# Editing a nanobody against a Sphaerotilaceae isomerase

The binder covers a surface made of a helix near the target's N-terminus, neighbouring helical turns and a stretch of strand. The target is an isomerase from Sphaerotilaceae, and the binder is a nanobody with three variable loops, CDR1 to CDR3.

Target sequence: MHTSAHDPGQAQHVARLIHFFETLNPGQLQGLAQVYTADCRFKDPFHEVQGLERIAQVYRRMYEVLLEPRFKLAQVVCEGRNCFMTWDFLFRFKRDPATPQTVHGASHLQFDDEGRICMHRDYWDTAEELYEKLPLVGGLMRWLKKRVMT

Starting nanobody: QVQLQESGGGLVQAGESLRLSCAASGGTSSIYIMGWFRQAPGKEREFVASIFTRVDYTYAMDFVKGRFTISRDNSKNTLYLQMNSLKPEDTAVYYCAAFSPSPGFNPGSTFDYWGQGTQVTVSS

Predicted structure:
């Protein structure tokens, strides 16, 4: 049970976010404008960008470089305008399409007065899952950085 | 097409417990939230608690904290409300409700599906 009372509308809002992110696909990236503010700040281990077009490019490159990338959300904790979500990121590499991959991560989201995301920060548990499989960690990180930062 | 059916209501004395159940059927894969509301005579319907069907997240109002526990049986699409230490002010019709997000991001809608309600009466 959460530690404080919340507006029931917040639960519905969170459900819409879960639905949006779990059903996101490259044909529906225009829907990001319904979810993010135009000037949203976005950060993950590889990027720090601002603005909806730049955020869309981060998602677009994810679909360009990975097979069937998708998020499955697991736990959610919200207080005030802050929401933390954990998730599994599921995908396959194009070079090894028979082997499913899972990366565990979390997001910190902050909402504006209208309920849109104005700050989004991803934390990837890449060290726990990737460093256990040395020496592949450096290769994966370099590959992701090249695909995402260019 | 989602249908919700409550059960488990009844007459109890203050301090006793009841367990409400809500069976969901018909297209339940689209449901993201299930929850309980209640409506006392002459009052507006009020939210009690909800549980998400796809993530580990629950939400309940302060007036029931420590006394009511919401849970769900994943295998049977059944929502429960365990009500302990009942008080006369908990007397109400209890409704099961469900929410299914529509495509896009449309704020402001209420829960989409409602059961018929089950009466809980707590005598002093």
């Amino acid at each position: 049970m959460h530690t404080s009372a919340h507006d029931p509308g917040q639960a519905q809002h969170v459900a819409r976010l879960i639905h949006f992110f779990e059903t996101l696909n490259p044909g529906q990236l225009q829907g990001l404008a319904q979810v993010y503010t135009a000037d949203c700040r976005f950060k993950d281990p590889f990027h720090e960008v601002q603005g909806l077009e730049r955020i869309a490019q981060v998602y677009r490159r994810m679909y360009e470089v990975l097979l069937e990338p998708r998020f499955k959300l697991a736990q959610v904790v919200c207080e005030g305008r802050n929401c933390f979500m954990t998730w599994d990121f599921l995908f396959r590499f194009k070079r090894d399409p028979a082997t499913p991959q899972t990366v565990h991560g979390a997001s910190h989201l902050q909402f504006d007065d209208e309920g849109r995301i104005c700050m989004h920060r991803d934390y990837w548990d890449t060290a726990e899952e990737l460093y256990e499989k040395l020496p592949l960690v450096g290769g994966l990180m370099r590959w992701l950085k090249k695909r995402v930062m260019t | 097409q989602v249908q919700l059916q409550e059960s488990g209501g009844g007459l109890v004395q203050a301090g006793e417990s009841l367990r409400l159940s809500c069976a969901a059927s018909g297209g339940t894969s689209s449901i993201y939230i299930m929850g309980w509301f209640r409506q006392a005579p002459g009052k507006e319907r009020e939210f009690v608690a909800s549980i998400f069907t796809r993530v580990d997240y629950t939400y309940a109002m302060d007036f029931v904290k420590g006394r009511f526990t919401i849970s769900r049986d994943n295998s049977k699409n059944t929502l429960y409300l365990q009500m302990n230490s009942l008080k006369p002010e908990d007397t109400a019709v209890y409704y099961c409700a469900a929410f299914s997000p529509s495509p896009g991001f449309n704020p402001g809608s209420t829960f989409d599906y409602w059961g018929q309600g089950t009466q809980v009466t707590v005598s002093s």

All structures and outcomes here come from comparing computed models, not from measurement. Residues are numbered sequentially along each chain, without an antibody numbering scheme. Every edit is in the binder, and each variant is compared with the parent, the best design so far.

## I33D and T58S

Is predicted binding gained or reduced with I33D and T58S?

Result: Reduced. These edits put a charge in place of hydrophobic Ile33 in CDR1 and remove a methyl group from Thr58 in CDR2. Neither parent nor variant is reliably placed on the target, so contacts cannot explain the decline. The starting design remains the parent.

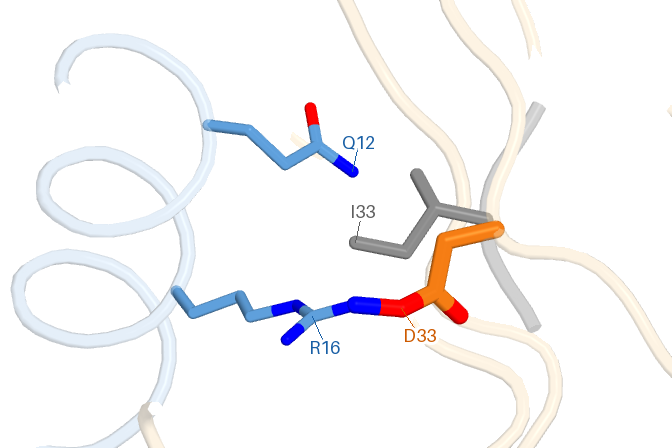
I33D near target Gln12 and Arg16, with the old binder overlaid on the new pose, the old side chain gray, the new one orange and target residues blue. Only one of the repeated predictions is pictured each time, with dashes for its possible hydrogen bonds; the text counts only contacts that most of the models share.

## F52Y and F105D

Is the variant with F52Y and F105D expected to keep, gain or lose binding?

Result: Likely to lose binding. Phe52 in CDR2 acquires a hydroxyl, while Phe105 in CDR3 trades its ring for a carboxylate. Both positions become more polar, but with the docking still uncertain, no particular contact can be blamed. Both edits are dropped.

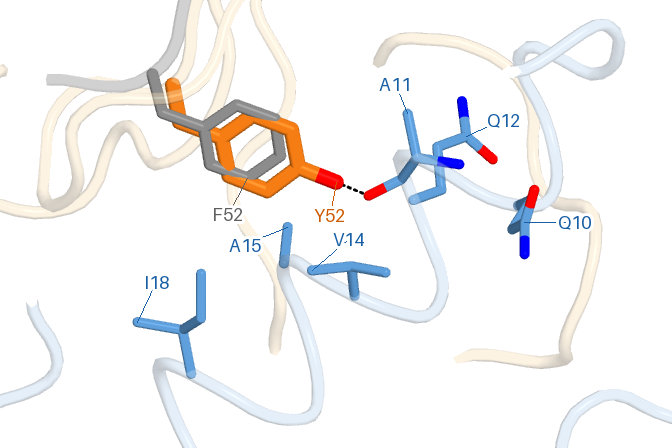
F52Y beside target Ala11, Val14, Ala15 and Ile18.

## F111H

What does F111H do to the modelled interaction?

Result: It loosens the interaction. Histidine offers a smaller, more polar ring at this CDR3 position. The binder's placement is doubtful before and after, so the cause is unknown. The parent keeps Phe111.

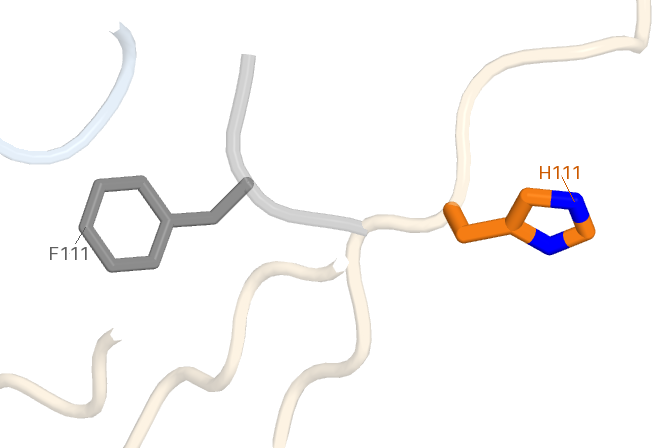
F111H in an overlay, with no target residue near enough to draw.

## F52N and V55N

Do F52N and V55N improve the predicted fit to the target?

Result: No, predicted binding worsens. Two hydrophobic CDR2 side chains become polar amides. That may remove useful nonpolar surface, though neither model offers trustworthy contacts to support the idea. The parent is unchanged.

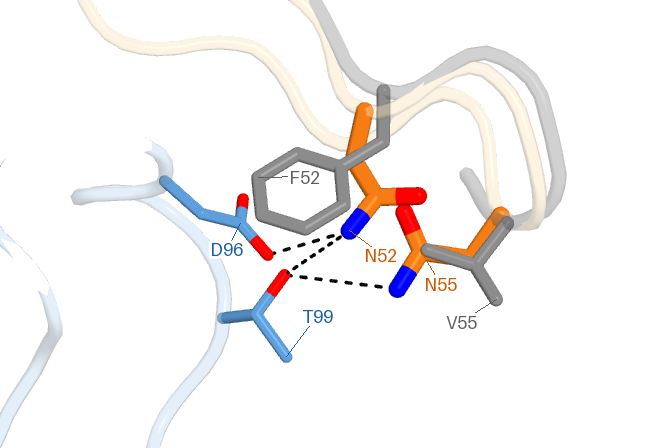
F52N and V55N in an overlay, with target Asp96 and Thr99.

## P103L

If P103L is introduced, does predicted binding go down?

Result: No, it goes up. The binder now has a credible position on the target, with Leu103 in CDR3 just brushing target His19 and Gln28. Such light contact hardly explains the gain. Removing proline's backbone constraint may let the loop settle differently. P103L is carried forward.

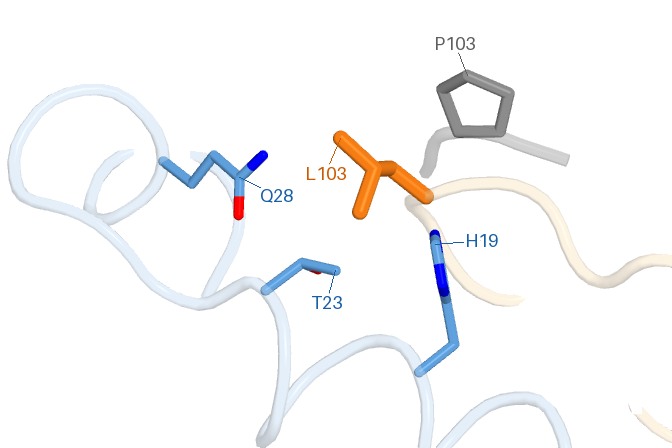
P103L with target His19, Thr23 and Gln28.

## R54A

Would R54A tighten or loosen the modelled grip on the target?

Result: Loosen it, by a large margin. In the parent, Arg54 of CDR2 forms a salt bridge with target Glu22, although it also lies near the like charge of target Lys72. With alanine, the binder no longer docks convincingly. The salt bridge probably outweighs the nearby repulsion, and Arg54 stays.

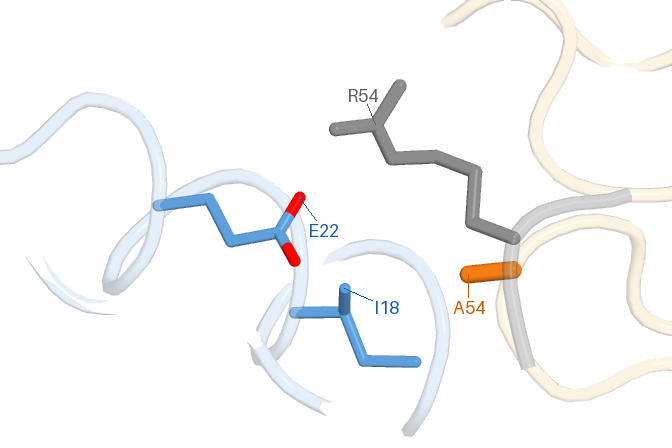
R54A laid onto the parent's pose, with target Ile18 and Glu22.

## F105Y

Is predicted binding gained or reduced with F105Y?

Result: Neither; it is about the same. The binder's Phe105 rests against target His13, Leu17 and Gln34, whereas Tyr105 lies against Glu114 instead. Elsewhere, binder Met61 picks up target His6. The ring seems to exchange one resting place for another without net benefit, and the edit is not adopted.

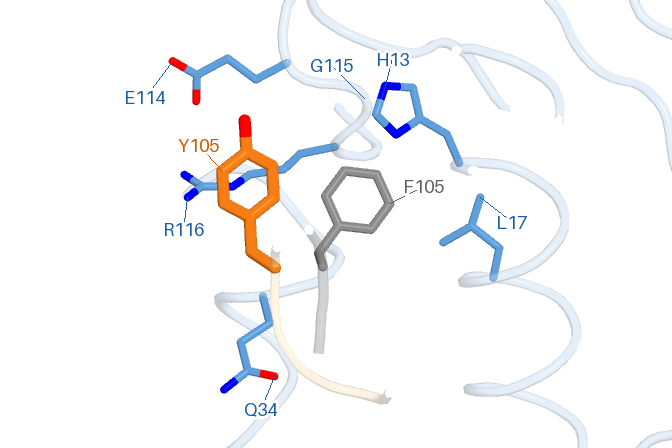
F105Y with target His13, Leu17, Gln34 and Glu114.

## R54Y

Is the R54Y variant expected to keep, gain or lose binding?

Result: Likely to lose a great deal. Tyrosine is bulky and can form hydrogen bonds, but it cannot replace the salt bridge to target Glu22, and the docking again becomes unreliable. Since a small and a large neutral residue both fare badly, arginine's charge is probably what matters. Arg54 is retained.

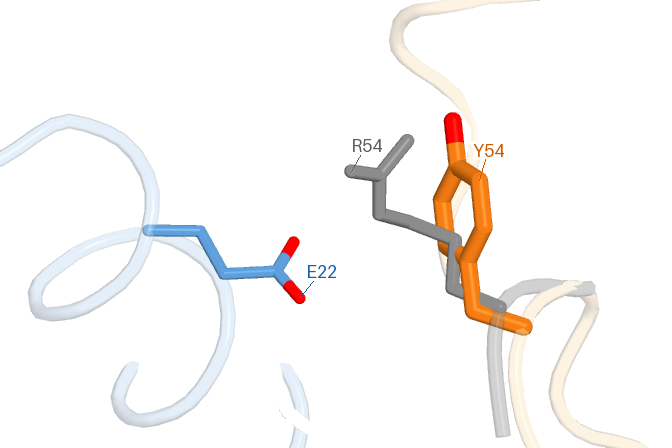
R54Y with target Glu22.

## I33L

What does I33L do to the modelled interaction?

Result: It tightens the interaction. In CDR1, Ile33 touches target Ala11, Gln12 and Ala15, while Leu33 keeps only the first two. Binder Tyr32 also loses its hydrogen bond to target His19.

The additions lie elsewhere. Binder Tyr57 meets target Val77 and hydrogen bonds to the Cys78 backbone, and the backbone of binder Ala60 bonds to target His6. Leucine's different branching may reseat the binder toward the strand. I33L joins the parent.

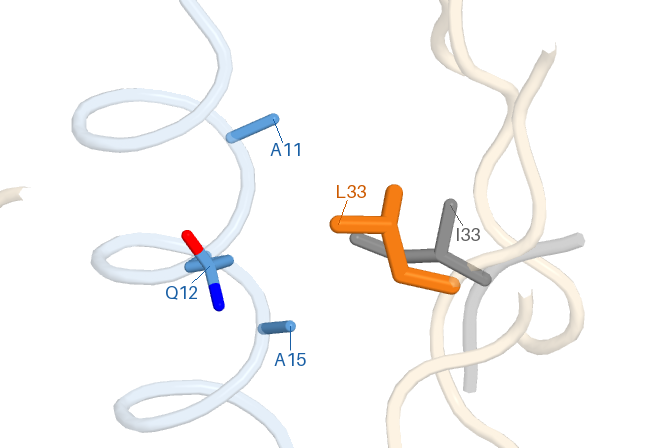
I33L with target Ala11, Gln12 and Ala15.

## G104P and F105Y

Do G104P and F105Y together improve the predicted fit?

Result: Yes, predicted binding improves. In CDR3, Gly104 grazes target Arg16 and Gln34, and Pro104 grazes only Gln34. The ring at 105 leaves target His13, Leu17 and Val35 to lie against Arg16, His19 and Phe20. Tyr105 hydrogen bonds to His19 and the backbones of Arg16 and Phe20, while its own backbone bonds to Gln34.

Binder Arg54 gains contact with target Ile18, while binder Pro101 loses Ala15 and Ser109 loses a hydrogen bond to Arg16. F105Y alone made little difference in an earlier parent, so proline may shape the loop to position the tyrosine, though G104P is never tested alone. Both edits are kept.

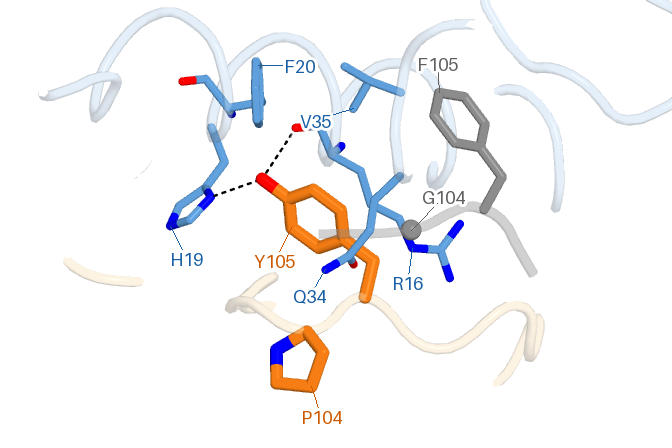
G104P and F105Y in an overlay, with target Arg16, His19, Phe20, Gln34 and Val35.

## D56R and F99D

If D56R and F99D are introduced, does predicted binding go down?

Result: Yes, it drops. In CDR2, Arg56 shifts a backbone hydrogen bond from target Ala74 to Leu73, touches Ala74 and forms a salt bridge with Asp88. In CDR3, Phe99 covers target Gln12, Ala15 and Arg16. Asp99 gives up Ala15, hydrogen bonds to Gln12 and forms a salt bridge with Arg16.

Binder Arg54, Tyr57 and Leu103 also lose their links to target Ile18, Cys78 and Gln28, respectively. The new charge pairs apparently fail to offset the lost fit, although the two edits cannot be separated. Neither is kept.

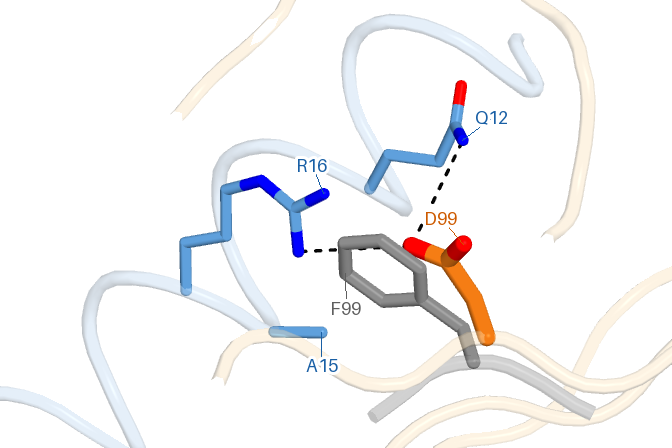
F99D with target Gln12, Ala15 and Arg16.

## S109D

Would S109D tighten or loosen the modelled grip?

Result: Neither, most likely. This CDR3 position hydrogen bonds to target Gln12 through its backbone, which aspartate does just as serine does. Binder Leu33 gains contact with target Ala15, while binder Thr110 loses its backbone bond to Gln12. The added charge forms no salt bridge, and Ser109 stays.

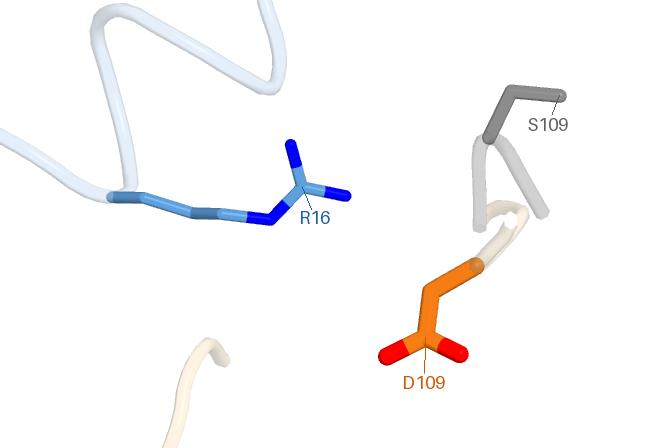
S109D in an overlay, with target Arg16.

## Y59K and Y105W

Is predicted binding gained or reduced with Y59K and Y105W?

Result: Gained. In CDR2, Tyr59 lies against target Ser4, Gln10 and Ala11, whereas Lys59 forms a salt bridge with Glu79. Trp105 gives up tyrosine's side-chain hydrogen bonds and spreads across target His13, Arg16, Leu17, Gln34 and Val35, keeping the backbone bond to Gln34.

Binder Asp56 and Thr58 add backbone hydrogen bonds to target Val76, and Thr58 touches Gln75. Binder Arg54 and Val55 lose contact with target Ile18 and Ala74, respectively. The charge pair, broader ring and fuller strand pairing could each contribute. Both edits pass to the parent.

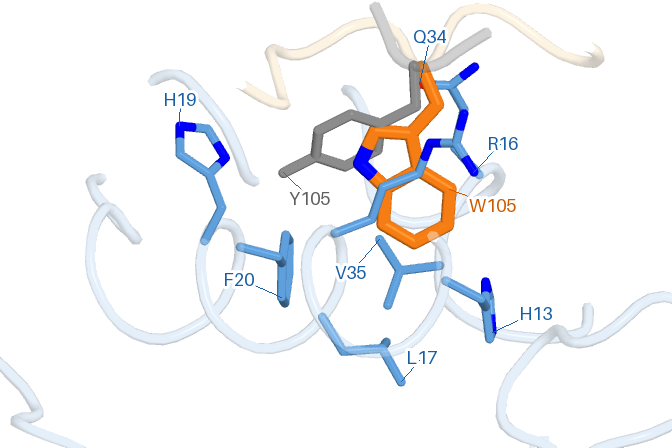
Y105W with target His13, Arg16, Leu17, His19, Phe20, Gln34 and Val35.

## S102T

Is the S102T variant expected to keep, gain or lose binding?

Result: Likely to keep it. Serine and threonine both only skim target His19 from this CDR3 position, so the extra methyl seems to have little to do. Binder Val55, Met61 and Asp62 pick up contacts with target Ala74, Ala5 and His6, respectively, without a clear benefit. The parent keeps Ser102.

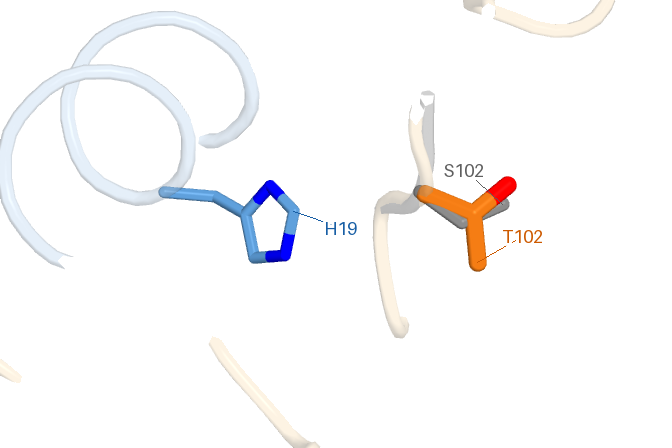
S102T with target His19.

## F52L and W105Y

What do F52L and W105Y do to the modelled interaction?

Result: They loosen it. The binder's Phe52 spans target Ala11, Val14, Ala15 and Ile18, and the smaller Leu52 misses Ala11. Tyr105 recovers its hydrogen bonds around target Arg16, His19 and Phe20 but lacks tryptophan's contacts with His13 and Leu17.

Binder Arg54 and Val55 regain target Ile18 and Ala74, but Asp56 loses both backbone bonds to the strand and Tyr57 leaves Val77. Reduced helix coverage and poorer strand pairing are plausible causes, with neither edit isolated. Both are discarded.

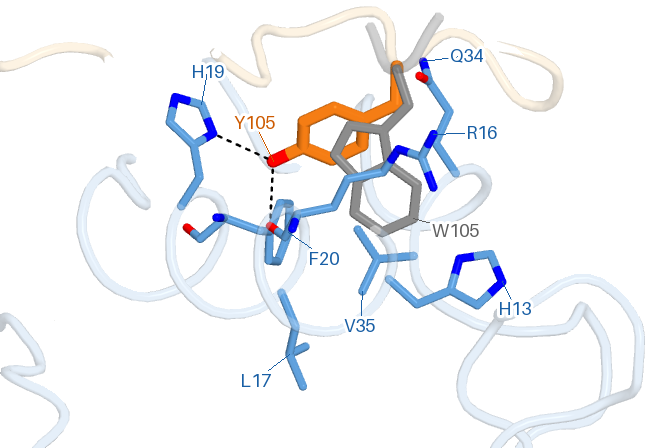
W105Y with target His13, Arg16, Leu17, His19, Phe20, Gln34 and Val35.

## F99I and S109Q

Do F99I and S109Q improve the predicted fit?

Result: No, predicted binding worsens. Ile99 keeps target Gln12 but loses the ring's contacts with Ala15 and Arg16. Gln109 leans on Arg16 and moves its backbone bond there from Gln12, while binder Asn106 loses its own bond to Arg16.

Binder Tyr32, Val55 and Met61 gain contacts with target Glu22, Ala74 and Ala5, respectively. Both replacements of Phe99 uncover Ala15 and accompany a decline, which suggests the ring is useful, though each comes with a second edit. The parent stands.

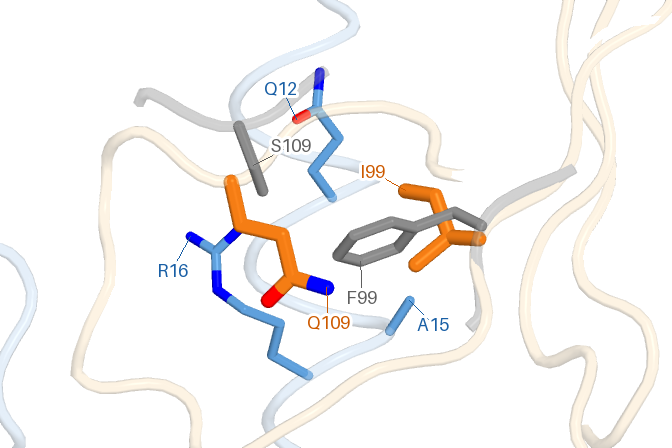
F99I and S109Q with target Gln12, Ala15 and Arg16.

## What the target wants from a binder

The best design carries I33L, Y59K, P103L, G104P and F105W. Its predicted binding is far better than that of the start, and its interface is modelled with confidence.

Final nanobody: QVQLQESGGGLVQAGESLRLSCAASGGTSSIYLMGWFRQAPGKEREFVASIFTRVDYTKAMDFVKGRFTISRDNSKNTLYLQMNSLKPEDTAVYYCAAFSPSLPWNPGSTFDYWGQGTQVTVSS

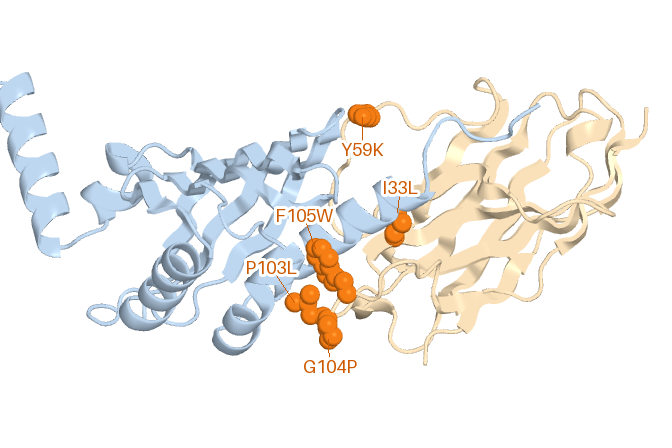
The final complex, with the target pale blue, the binder pale orange and side chains that differ from the start as orange spheres.

Along the target's helix, from Ala11 to Phe20, the predictions favor broad hydrophobic cover. The binder supplies it with aromatic rings at 52, 99 and 105 and leucines at 33 and 103, with Pro104 perhaps shaping CDR3. Along the strand, they favor backbone pairing of binder residues 56 and 58 with target Ala74 and Val76, flanked by Val55 and Tyr57.

They also favor two positive side chains: Arg54 facing target Glu22 and, less certainly, Lys59 facing Glu79. Binder positions 102 and 109 tolerate threonine and aspartate, respectively, without gain.

The clearest thing to avoid is a neutral residue at 54. Evidence from paired edits also argues against shrinking the rings at 52, 99 and 105, or adding salt bridges at the cost of existing packing and strand contacts.